# Reshaping an antibody interface against a phage protein

Our target is a phage protein from Oceanospirillaceae, or possibly one domain of it: MLTYNECLEMSGLSVGEVNAIAEHEHVDPIIAVALGNYLVEHEGEDKIKKIILDDIAHAERCGDEAHAKLLRRVMEHFIAVHA

Our starting binder is an antibody Fv, with heavy-chain and light-chain variable domains: VH: EVQLVESGGGLVQPGGSLRLSCAASGFTFSKFTMNWVRQAPGKGLEWVGEIRIKVWDYTTHYAESVKGRFTISRDDSKNSLYLQMNSLKTEDTAVYYCARETVKLGPDTNPELQIAPWGQGTTVTVSS VL: DIVMTQTPLSLSVTPGQPASISCKSSQSLLVSGGYTFLNWVLQKPGQSPQRLIYEASNRFSGVPDRFSGSGSGTDFTLKISRVEAEDVGVYYCMQDLKNPTFGQGTKLEIK

Predicted complex (target, then binder):
Amino acid sequence: MLTYNECLEMSGLSVGEVNAIAEHEHVDPIIAVALGNYLVEHEGEDKIKKIILDDIAHAERCGDEAHAKLLRRVMEHFIAVHA
Amino acid sequence: EVQLVESGGGLVQPGGSLRLSCAASGFTFSKFTMNWVRQAPGKGLEWVGEIRIKVWDYTTHYAESVKGRFTISRDDSKNSLYLQMNSLKTEDTAVYYCARETVKLGPDTNPELQIAPWGQGTTVTVSS
Amino acid sequence: DIVMTQTPLSLSVTPGQPASISCKSSQSLLVSGGYTFLNWVLQKPGQSPQRLIYEASNRFSGVPDRFSGSGSGTDFTLKISRVEAEDVGVYYCMQDLKNPTFGQGTKLEIK
Repeated sequence: MLTYNECLEMSGLSVGEVNAIAEHEHVDPIIAVALGNYLVEHEGEDKIKKIILDDIAHAERCGDEAHAKLLRRVMEHFIAVHA
Repeated sequence: EVQLVESGGGLVQPGGSLRLSCAASGFTFSKFTMNWVRQAPGKGLEWVGEIRIKVWDYTTHYAESVKGRFTISRDDSKNSLYLQMNSLKTEDTAVYYCARETVKLGPDTNPELQIAPWGQGTTVTVSS
Repeated sequence: DIVMTQTPLSLSVTPGQPASISCKSSQSLLVSGGYTFLNWVLQKPGQSPQRLIYEASNRFSGVPDRFSGSGSGTDFTLKISRVEAEDVGVYYCMQDLKNPTFGQGTKLEIK
């Protein structure tokens, strides 16, 4: 099993992107980073965008504007790197 | 070799209007939120406002000091950022910078927002 | 807007000596989940601002380890353990919890 940091390096995902996947999927960070790496390797960037957008919408509905702000940074990073 | 070049500064009387432009090159302009920041003579930095990218419907936000008087717009097809300044006050006298909002990647850190890189600025003087 | 207050506004330091800059926010910058929306930047003479510290205490890549940030909530400190000639400029704290605001700046000069 690759370490968390090895999976981050391979995928090019940030901790913020992995945490957005973990939040959406309700899984531990080690599972989320493995899923993120799989999606990046298999042309799943649109799914990652959808996950982040769903997390943003959820944070906004809950009135957690600080979390929504951090998730928007995650989305902007993902667009800049993976588009 | 990211470049941001501001233009349109000048001398204007209080109550007047001025439109600043920022020409961007060396990066995919449409992917980045853009900011205006100003610095009055001998003073510190003041954020003026932002315009987000298409995924956020080009939403704008403004500092309280300029809200209702300034309007930020962008044209992604021309790689250009604009600042329309109306009802100018002597307090608006400053060098105006356009700046890219860059989210920095670290594989072991949360993405961190930085307002960089910056242009060289264009000077606006509001005086009778 | 969140008001950011820096002290001192000017600092003159002998090379090799420490420097300390204080920043206070009008609202807490710490949110649930532990993120702190406090940054330090340096504007060297004739240059654009450059980043130093994010999230109150984390150095950006390439920032010397003589720079350290600390604090939480509303009270923050930037320390330079041994000031060098290249450290001259104006230091700003900046919050990005809401619309960004900067402190007034602290001008660091060499004696």

The site is mostly helical and centers on the target's stretch from A66 to A80. Heavy-chain W56 lies against target L53, I56, R72 and M75. Target E76 accepts hydrogen bonds from heavy-chain T33 and W56, with heavy-chain E101 close by. Light-chain Y35 and F37 cover target L70, and light-chain D96 forms a salt bridge with target R73.

Numbering is sequential along each chain. All the structures are computed, so every effect on binding is a prediction rather than a measurement. Each round starts from the best design so far, which we call the working design.

## Round 1: heavy-chain V55I and E101Q

The heavy-chain V55I and E101Q double mutant should bind the target more tightly than the starting design. Valine reaches only target I79, while isoleucine, a carbon larger, also meets target L53 and M75. Glutamine replaces a negative charge beside target E76 with a neutral amide that hydrogen-bonds to it. Elsewhere, a backbone hydrogen bond from light-chain K98 to target K69 disappears.

Fuller hydrophobic packing and relief of repulsion are both plausible reasons, and this round cannot separate them. We carry both mutations forward.

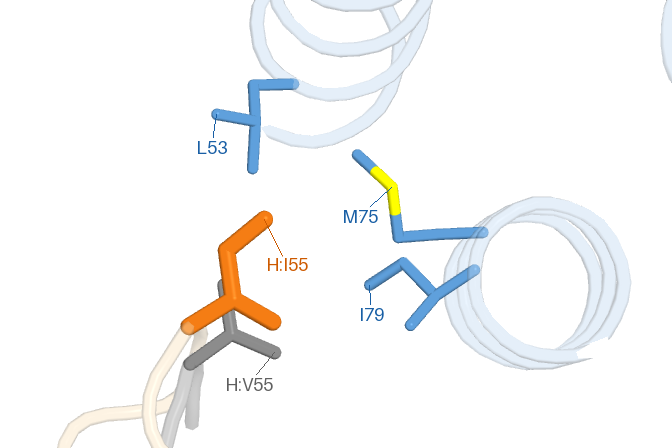
Heavy-chain V55I, with the old side chain in gray, the new one in orange, and target L53, M75 and I79 in blue. Dashes in these pictures mark polar contacts in a single prediction; the discussion ignores those that don't recur across predictions.

## Round 2: light-chain L97A

Relative to the working design, light-chain L97A is predicted to weaken the association. Leucine only grazes target K69, and so does alanine, so the contacts do not explain the loss. Perhaps the larger side chain helps its loop hold its shape. We keep leucine.

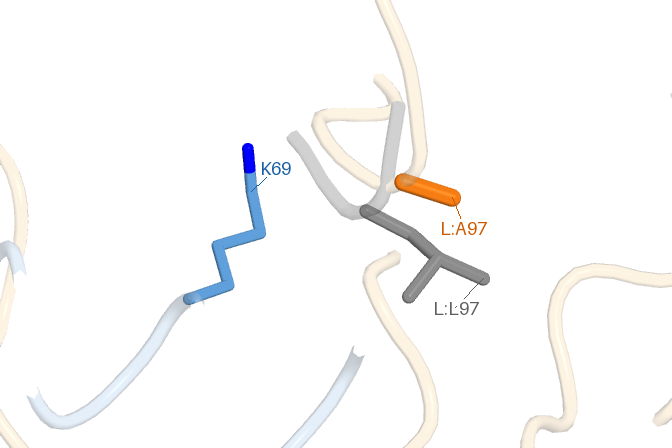
Light-chain L97A beside target K69.

## Round 3: heavy-chain I55V and T109S

With heavy-chain I55V and T109S, predicted affinity is essentially unaltered. Valine gives up target M75 but still touches L53 and I79, and serine rests against target V15 as threonine does.

Undoing V55I at so little cost hints that E101Q matters more in round 1, although the accompanying serine keeps this from being a clean test. Neither mutation is adopted.

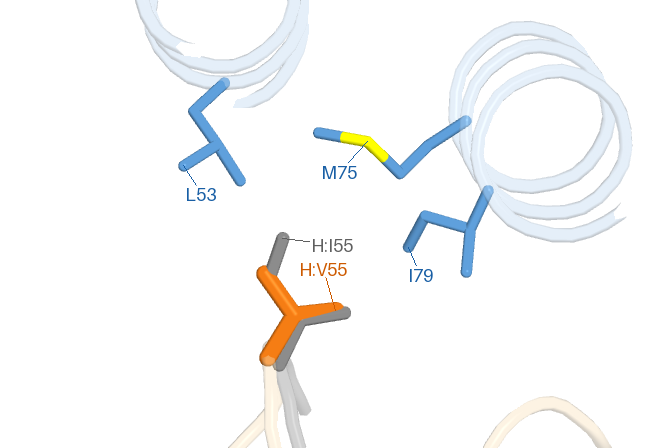
Heavy-chain I55V with target L53, M75 and I79.

## Round 4: heavy-chain V103Y

Heavy-chain V103Y is expected to roughly retain the working design's affinity. Valine lies against target R73 and H77. Tyrosine keeps the first, leaves the second, and both touches and hydrogen-bonds to target E76. Meanwhile, heavy-chain Q101 loses its own bond to that glutamate, and heavy-chain I55 loses target L53. The gains and losses may simply cancel, and valine stays.

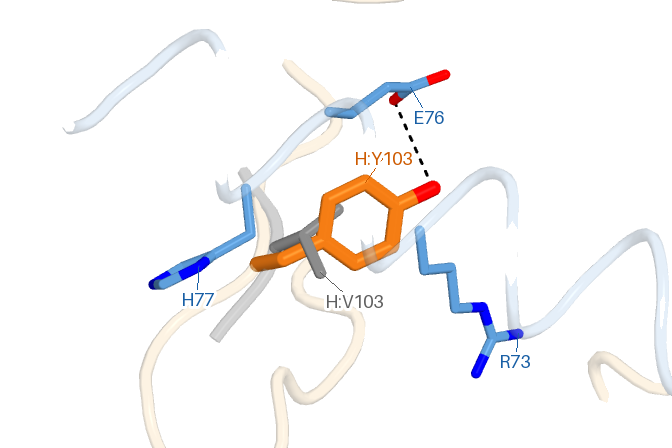
Heavy-chain V103Y with target R73, E76 and H77.

## Round 5: heavy-chain K31R

The heavy-chain K31R mutant should bind about as well as the working design does. Lysine touches target I79 and hydrogen-bonds to its backbone. Arginine spreads across target I79, A80 and A83 and bonds to the backbone of A80 instead, while heavy-chain I53 also comes against target I79. The wider footprint seems to add little, perhaps because one hydrogen bond merely replaces another. We keep lysine.

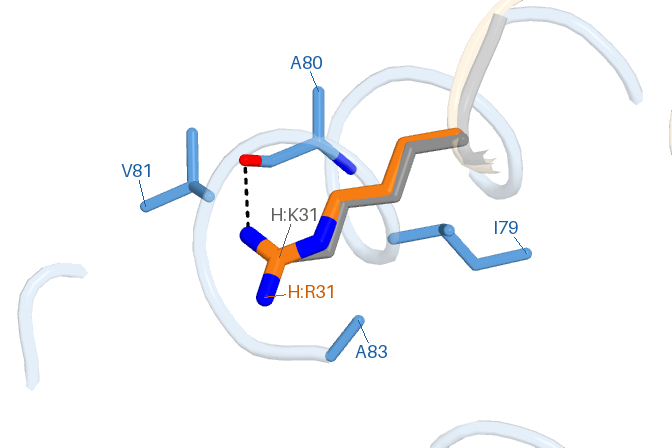
Heavy-chain K31R near target I79, A80, V81 and A83.

## Round 6: heavy-chain I55M and light-chain F37Y

Together, heavy-chain I55M and light-chain F37Y greatly weaken the predicted association. In the working design, the isoleucine sits against target L53, M75 and I79, and the phenylalanine against target K69, L70 and R73. The mutant cannot be placed reliably on the target, so we have no new contacts to inspect.

Methionine is more flexible than isoleucine, and tyrosine adds a hydroxyl that needs room and a partner. Either or both could be responsible, and we take neither forward.

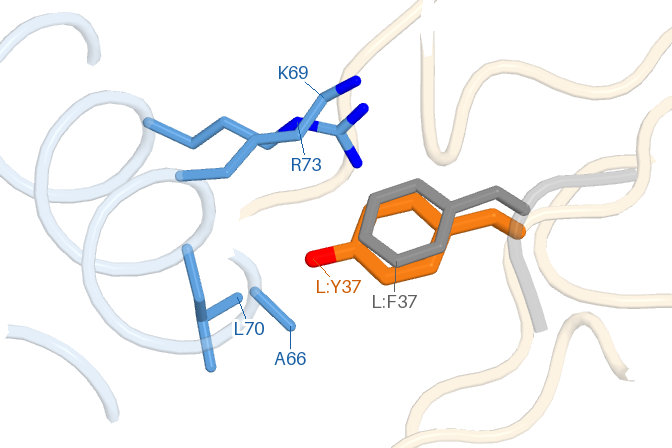
Light-chain F37Y with target A66, K69, L70 and R73.

## Round 7: heavy-chain L105S and light-chain V31N

With heavy-chain L105S and light-chain V31N, modeled affinity is compromised. Leucine leans on target S14 and H77, which serine only brushes. Valine rests on target A66, whereas asparagine merely skims A66, H67 and L70. Heavy-chain F32, I55 and V103 also lose target A80, L53 and H77, respectively.

Heavy-chain P111 gains target G16, and light-chain S32 hydrogen-bonds to target D64, but apparently this does not repay the lost nonpolar packing. We cannot divide the blame, and both mutations are dropped.

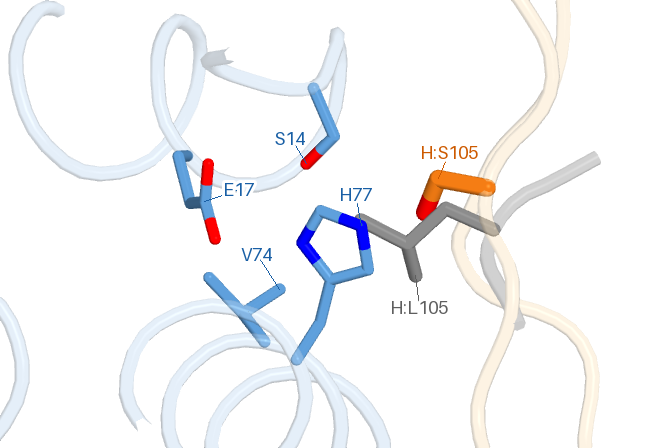
Heavy-chain L105S with target S14, E17, V74 and H77.

## Round 8: heavy-chain V103H

Heavy-chain V103H improves predicted affinity over the working design. Histidine leaves valine's partners, target R73 and H77, to lie against target E76 and hydrogen-bond to its backbone. The binder shifts as well. Heavy-chain K31 bonds to the backbone of target A80, heavy-chain I53 meets target I79, and heavy-chain L105 moves from target S14 to V74. Heavy-chain T33 loses its bond to target E76, and heavy-chain I55 loses target L53.

Unlike tyrosine, histidine adds its hydrogen bond without costing heavy-chain Q101 its own, which may explain the difference. V103H joins the working design.

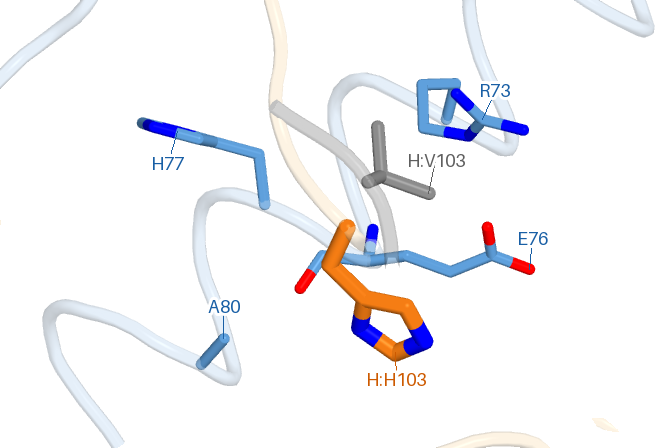
Heavy-chain V103H with target R73, E76, H77 and A80.

## Round 9: heavy-chain N110Y

The heavy-chain N110Y mutant should bind less tightly than the working design. Asparagine touches target V81, but tyrosine settles against target G16, L70 and V74, and the binder shifts again. Some earlier contacts return, including the bond from heavy-chain T33 to target E76. However, heavy-chain K31 and I53 let go of target A80 and I79, respectively. The bulky ring seems to undo part of the previous rearrangement, so asparagine stays.

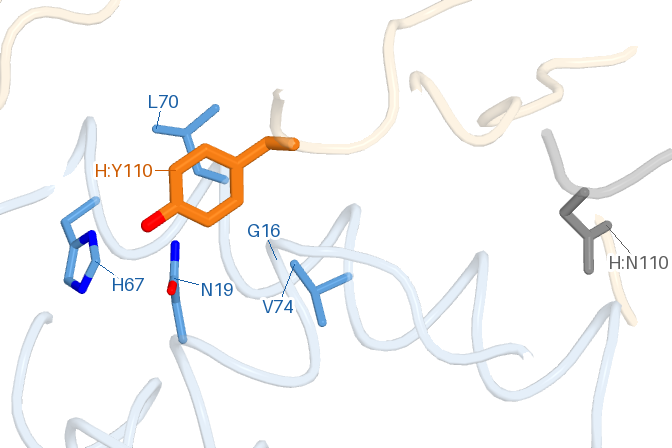
Heavy-chain N110Y, with the old binder laid onto the new pose, near target G16, N19, H67, L70 and V74.

## Round 10: light-chain Y35N

Relative to the working design, light-chain Y35N weakens the computed association. Both side chains touch target L70, but only tyrosine hydrogen-bonds to the backbone of target G16. Asparagine is probably too short to span that gap.

Light-chain V31 also loses target A66, and heavy-chain K31 loses its bond to target A80. New contacts from heavy-chain W56 to target E76 and from light-chain L97 to target K69 do not appear to compensate. We keep tyrosine.

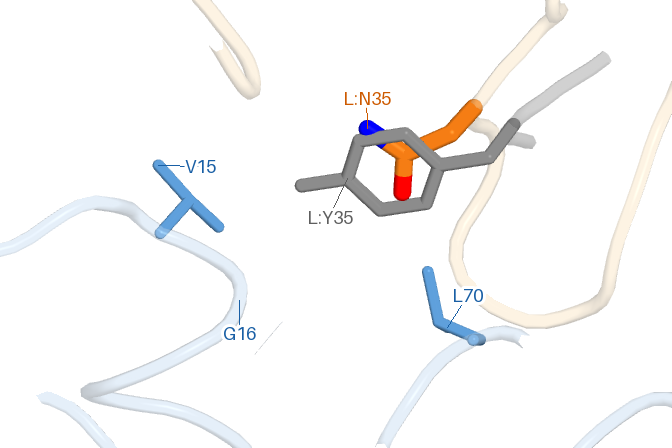
Light-chain Y35N with target V15, G16 and L70.

## Round 11: heavy-chain T102Q

For heavy-chain T102Q, expected affinity is about the same. Threonine has no lasting contact with the target, and the longer glutamine only just reaches target R73. With so little at stake in either case, a neutral result makes sense. Threonine stays.

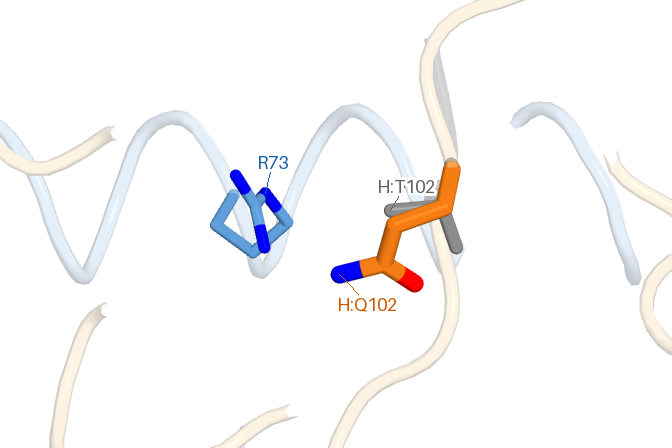
Heavy-chain T102Q near target R73.

## Round 12: heavy-chain W56F

Heavy-chain W56F raises predicted affinity above that of the working design. Phenylalanine keeps tryptophan's contacts with target L53, I56, R72 and M75, though it cannot hydrogen-bond to target E76. Heavy-chain T33 regains its bond to that glutamate, and heavy-chain R52 and I55 settle against target R72 and K49, respectively. Heavy-chain K31 loses its bond to target A80.

The smaller ring may let its neighbors fit more closely while still covering the hydrophobic patch. We carry W56F forward.

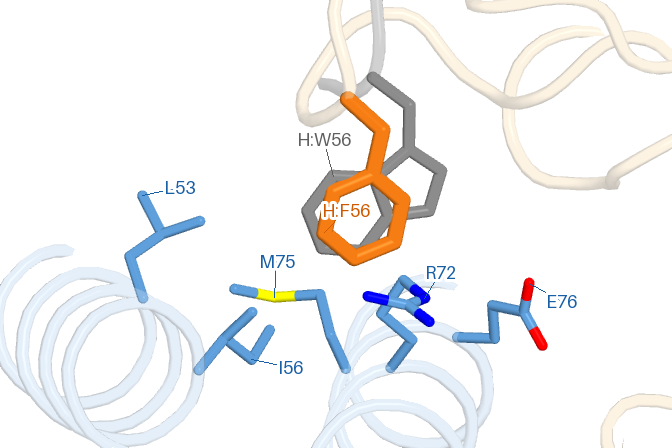
Heavy-chain W56F with target L53, I56, R72, M75 and E76.

## Round 13: heavy-chain K31R and I115A

The heavy-chain K31R and I115A mutant should bind much as the working design does. Arginine again extends from target I79 to A80 and A83 and bonds to the backbone of A80. At heavy-chain position 115, neither isoleucine nor alanine engages the target consistently. Both mutations may be nearly neutral, or they may offset each other. Neither is kept.

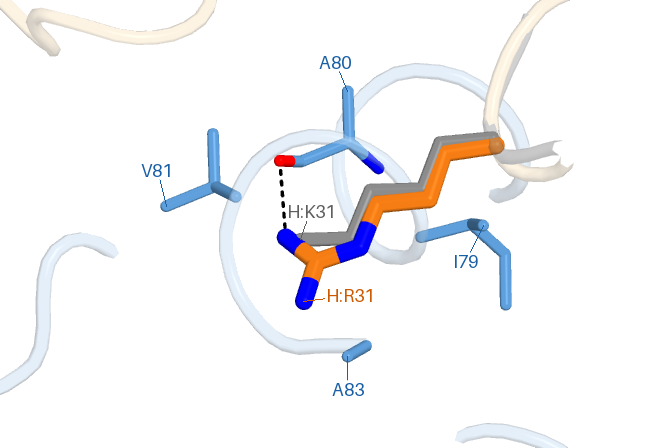
Heavy-chain K31R beside target I79, A80, V81 and A83.

## Round 14: heavy-chain T102S

Heavy-chain T102S leaves the modeled association essentially unchanged. Threonine now brushes target R73, and serine, lacking only a methyl group, does likewise. Together with the glutamine result, this suggests that the side chain here contributes little. The working design stands.

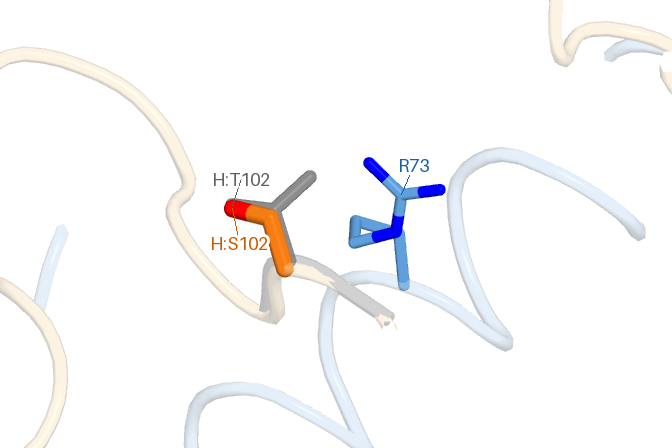
Heavy-chain T102S near target R73.

## Round 15: heavy-chain H103V

With the reversion heavy-chain H103V, predicted affinity suffers. Valine touches target R73, E76 and H77, but gives up histidine's contact with target A80 and its bond to the E76 backbone. Other binder residues gain packing against target R73 and A66. Yet heavy-chain L105 loses target V74, heavy-chain D108 loses its hydrogen bond to target H77, and light-chain V31 loses target L70.

This supports the idea that histidine helps both through its own bond and through the arrangement around it. We keep it.

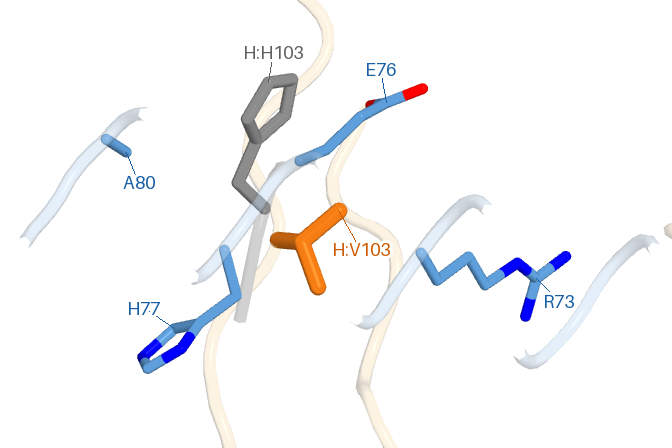
Heavy-chain H103V with target R73, E76, H77 and A80.

## Round 16: heavy-chain K31R

On its own, heavy-chain K31R is expected to retain about the same affinity as the working design. Lysine touches only target I79. Arginine adds target A80 and A83 and the bond to the A80 backbone, while heavy-chain I55 slips off target K49. Here the hydrogen bond is a true addition and still brings no clear benefit, perhaps because water competes well at the end of the helix. Lysine stays.

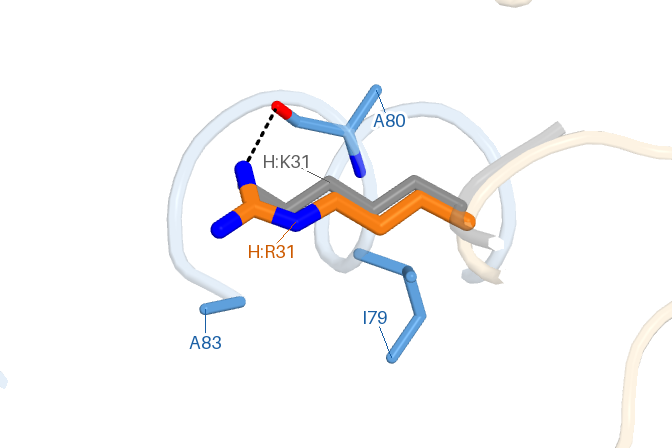
Heavy-chain K31R with target I79, A80 and A83.

## Round 17: heavy-chain I53Y

The heavy-chain I53Y mutant should bind far less tightly than the working design. Both residues rest against target I79, and the only loss elsewhere is between heavy-chain I55 and target K49. These contacts do not explain so large a drop, though the ring might strain the loop that also carries heavy-chain I55 and F56. We keep isoleucine.

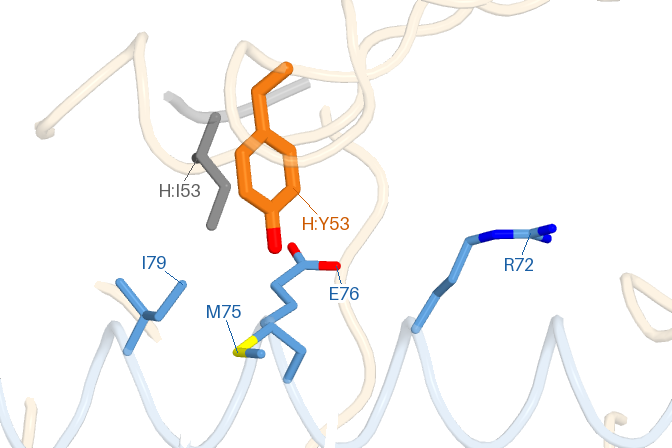
Heavy-chain I53Y with target R72, M75, E76 and I79.

## The final design: heavy-chain V55I, W56F, E101Q and V103H

The best design overall carries these four mutations: VH: EVQLVESGGGLVQPGGSLRLSCAASGFTFSKFTMNWVRQAPGKGLEWVGEIRIKIFDYTTHYAESVKGRFTISRDDSKNSLYLQMNSLKTEDTAVYYCARQTHKLGPDTNPELQIAPWGQGTTVTVSS VL: DIVMTQTPLSLSVTPGQPASISCKSSQSLLVSGGYTFLNWVLQKPGQSPQRLIYEASNRFSGVPDRFSGSGSGTDFTLKISRVEAEDVGVYYCMQDLKNPTFGQGTKLEIK

It is predicted to bind far better than the starting design, and its interface is modeled with confidence.

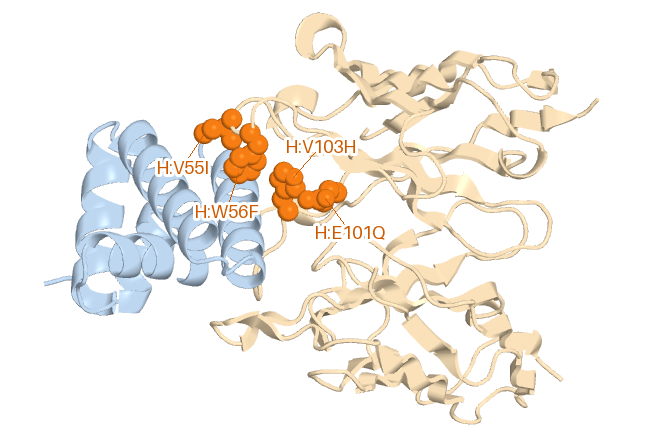
The final complex, with the target in pale blue, the binder in pale orange, and side chains that differ from the start as orange spheres.

## What this target wants from a binder

Around target E76, the predictions favor hydrogen-bonding partners without a negative charge: heavy-chain T33 and Q101, with heavy-chain H103 reaching the backbone. Histidine has the firmest support, since it is tested alone in both directions.

Over target L53, I56, M75 and I79, they favor hydrophobic side chains of moderate size. On the heavy chain, that means phenylalanine over tryptophan at 56, isoleucine over tyrosine at 53, and isoleucine or perhaps valine at 55. On the light chain, the favored design keeps Y35 and F37 over target L70, L97 beside target K69, and D96 paired with target R73.

The predictions argue against tyrosine at heavy-chain 53 or 110, and against shortening light-chain Y35 or L97. They also disfavor heavy-chain I55M with light-chain F37Y, and heavy-chain L105S with light-chain V31N, though only as pairs. The substitutions tried at heavy-chain 31 and 102 bring no clear predicted gain, even when they touch more of the target.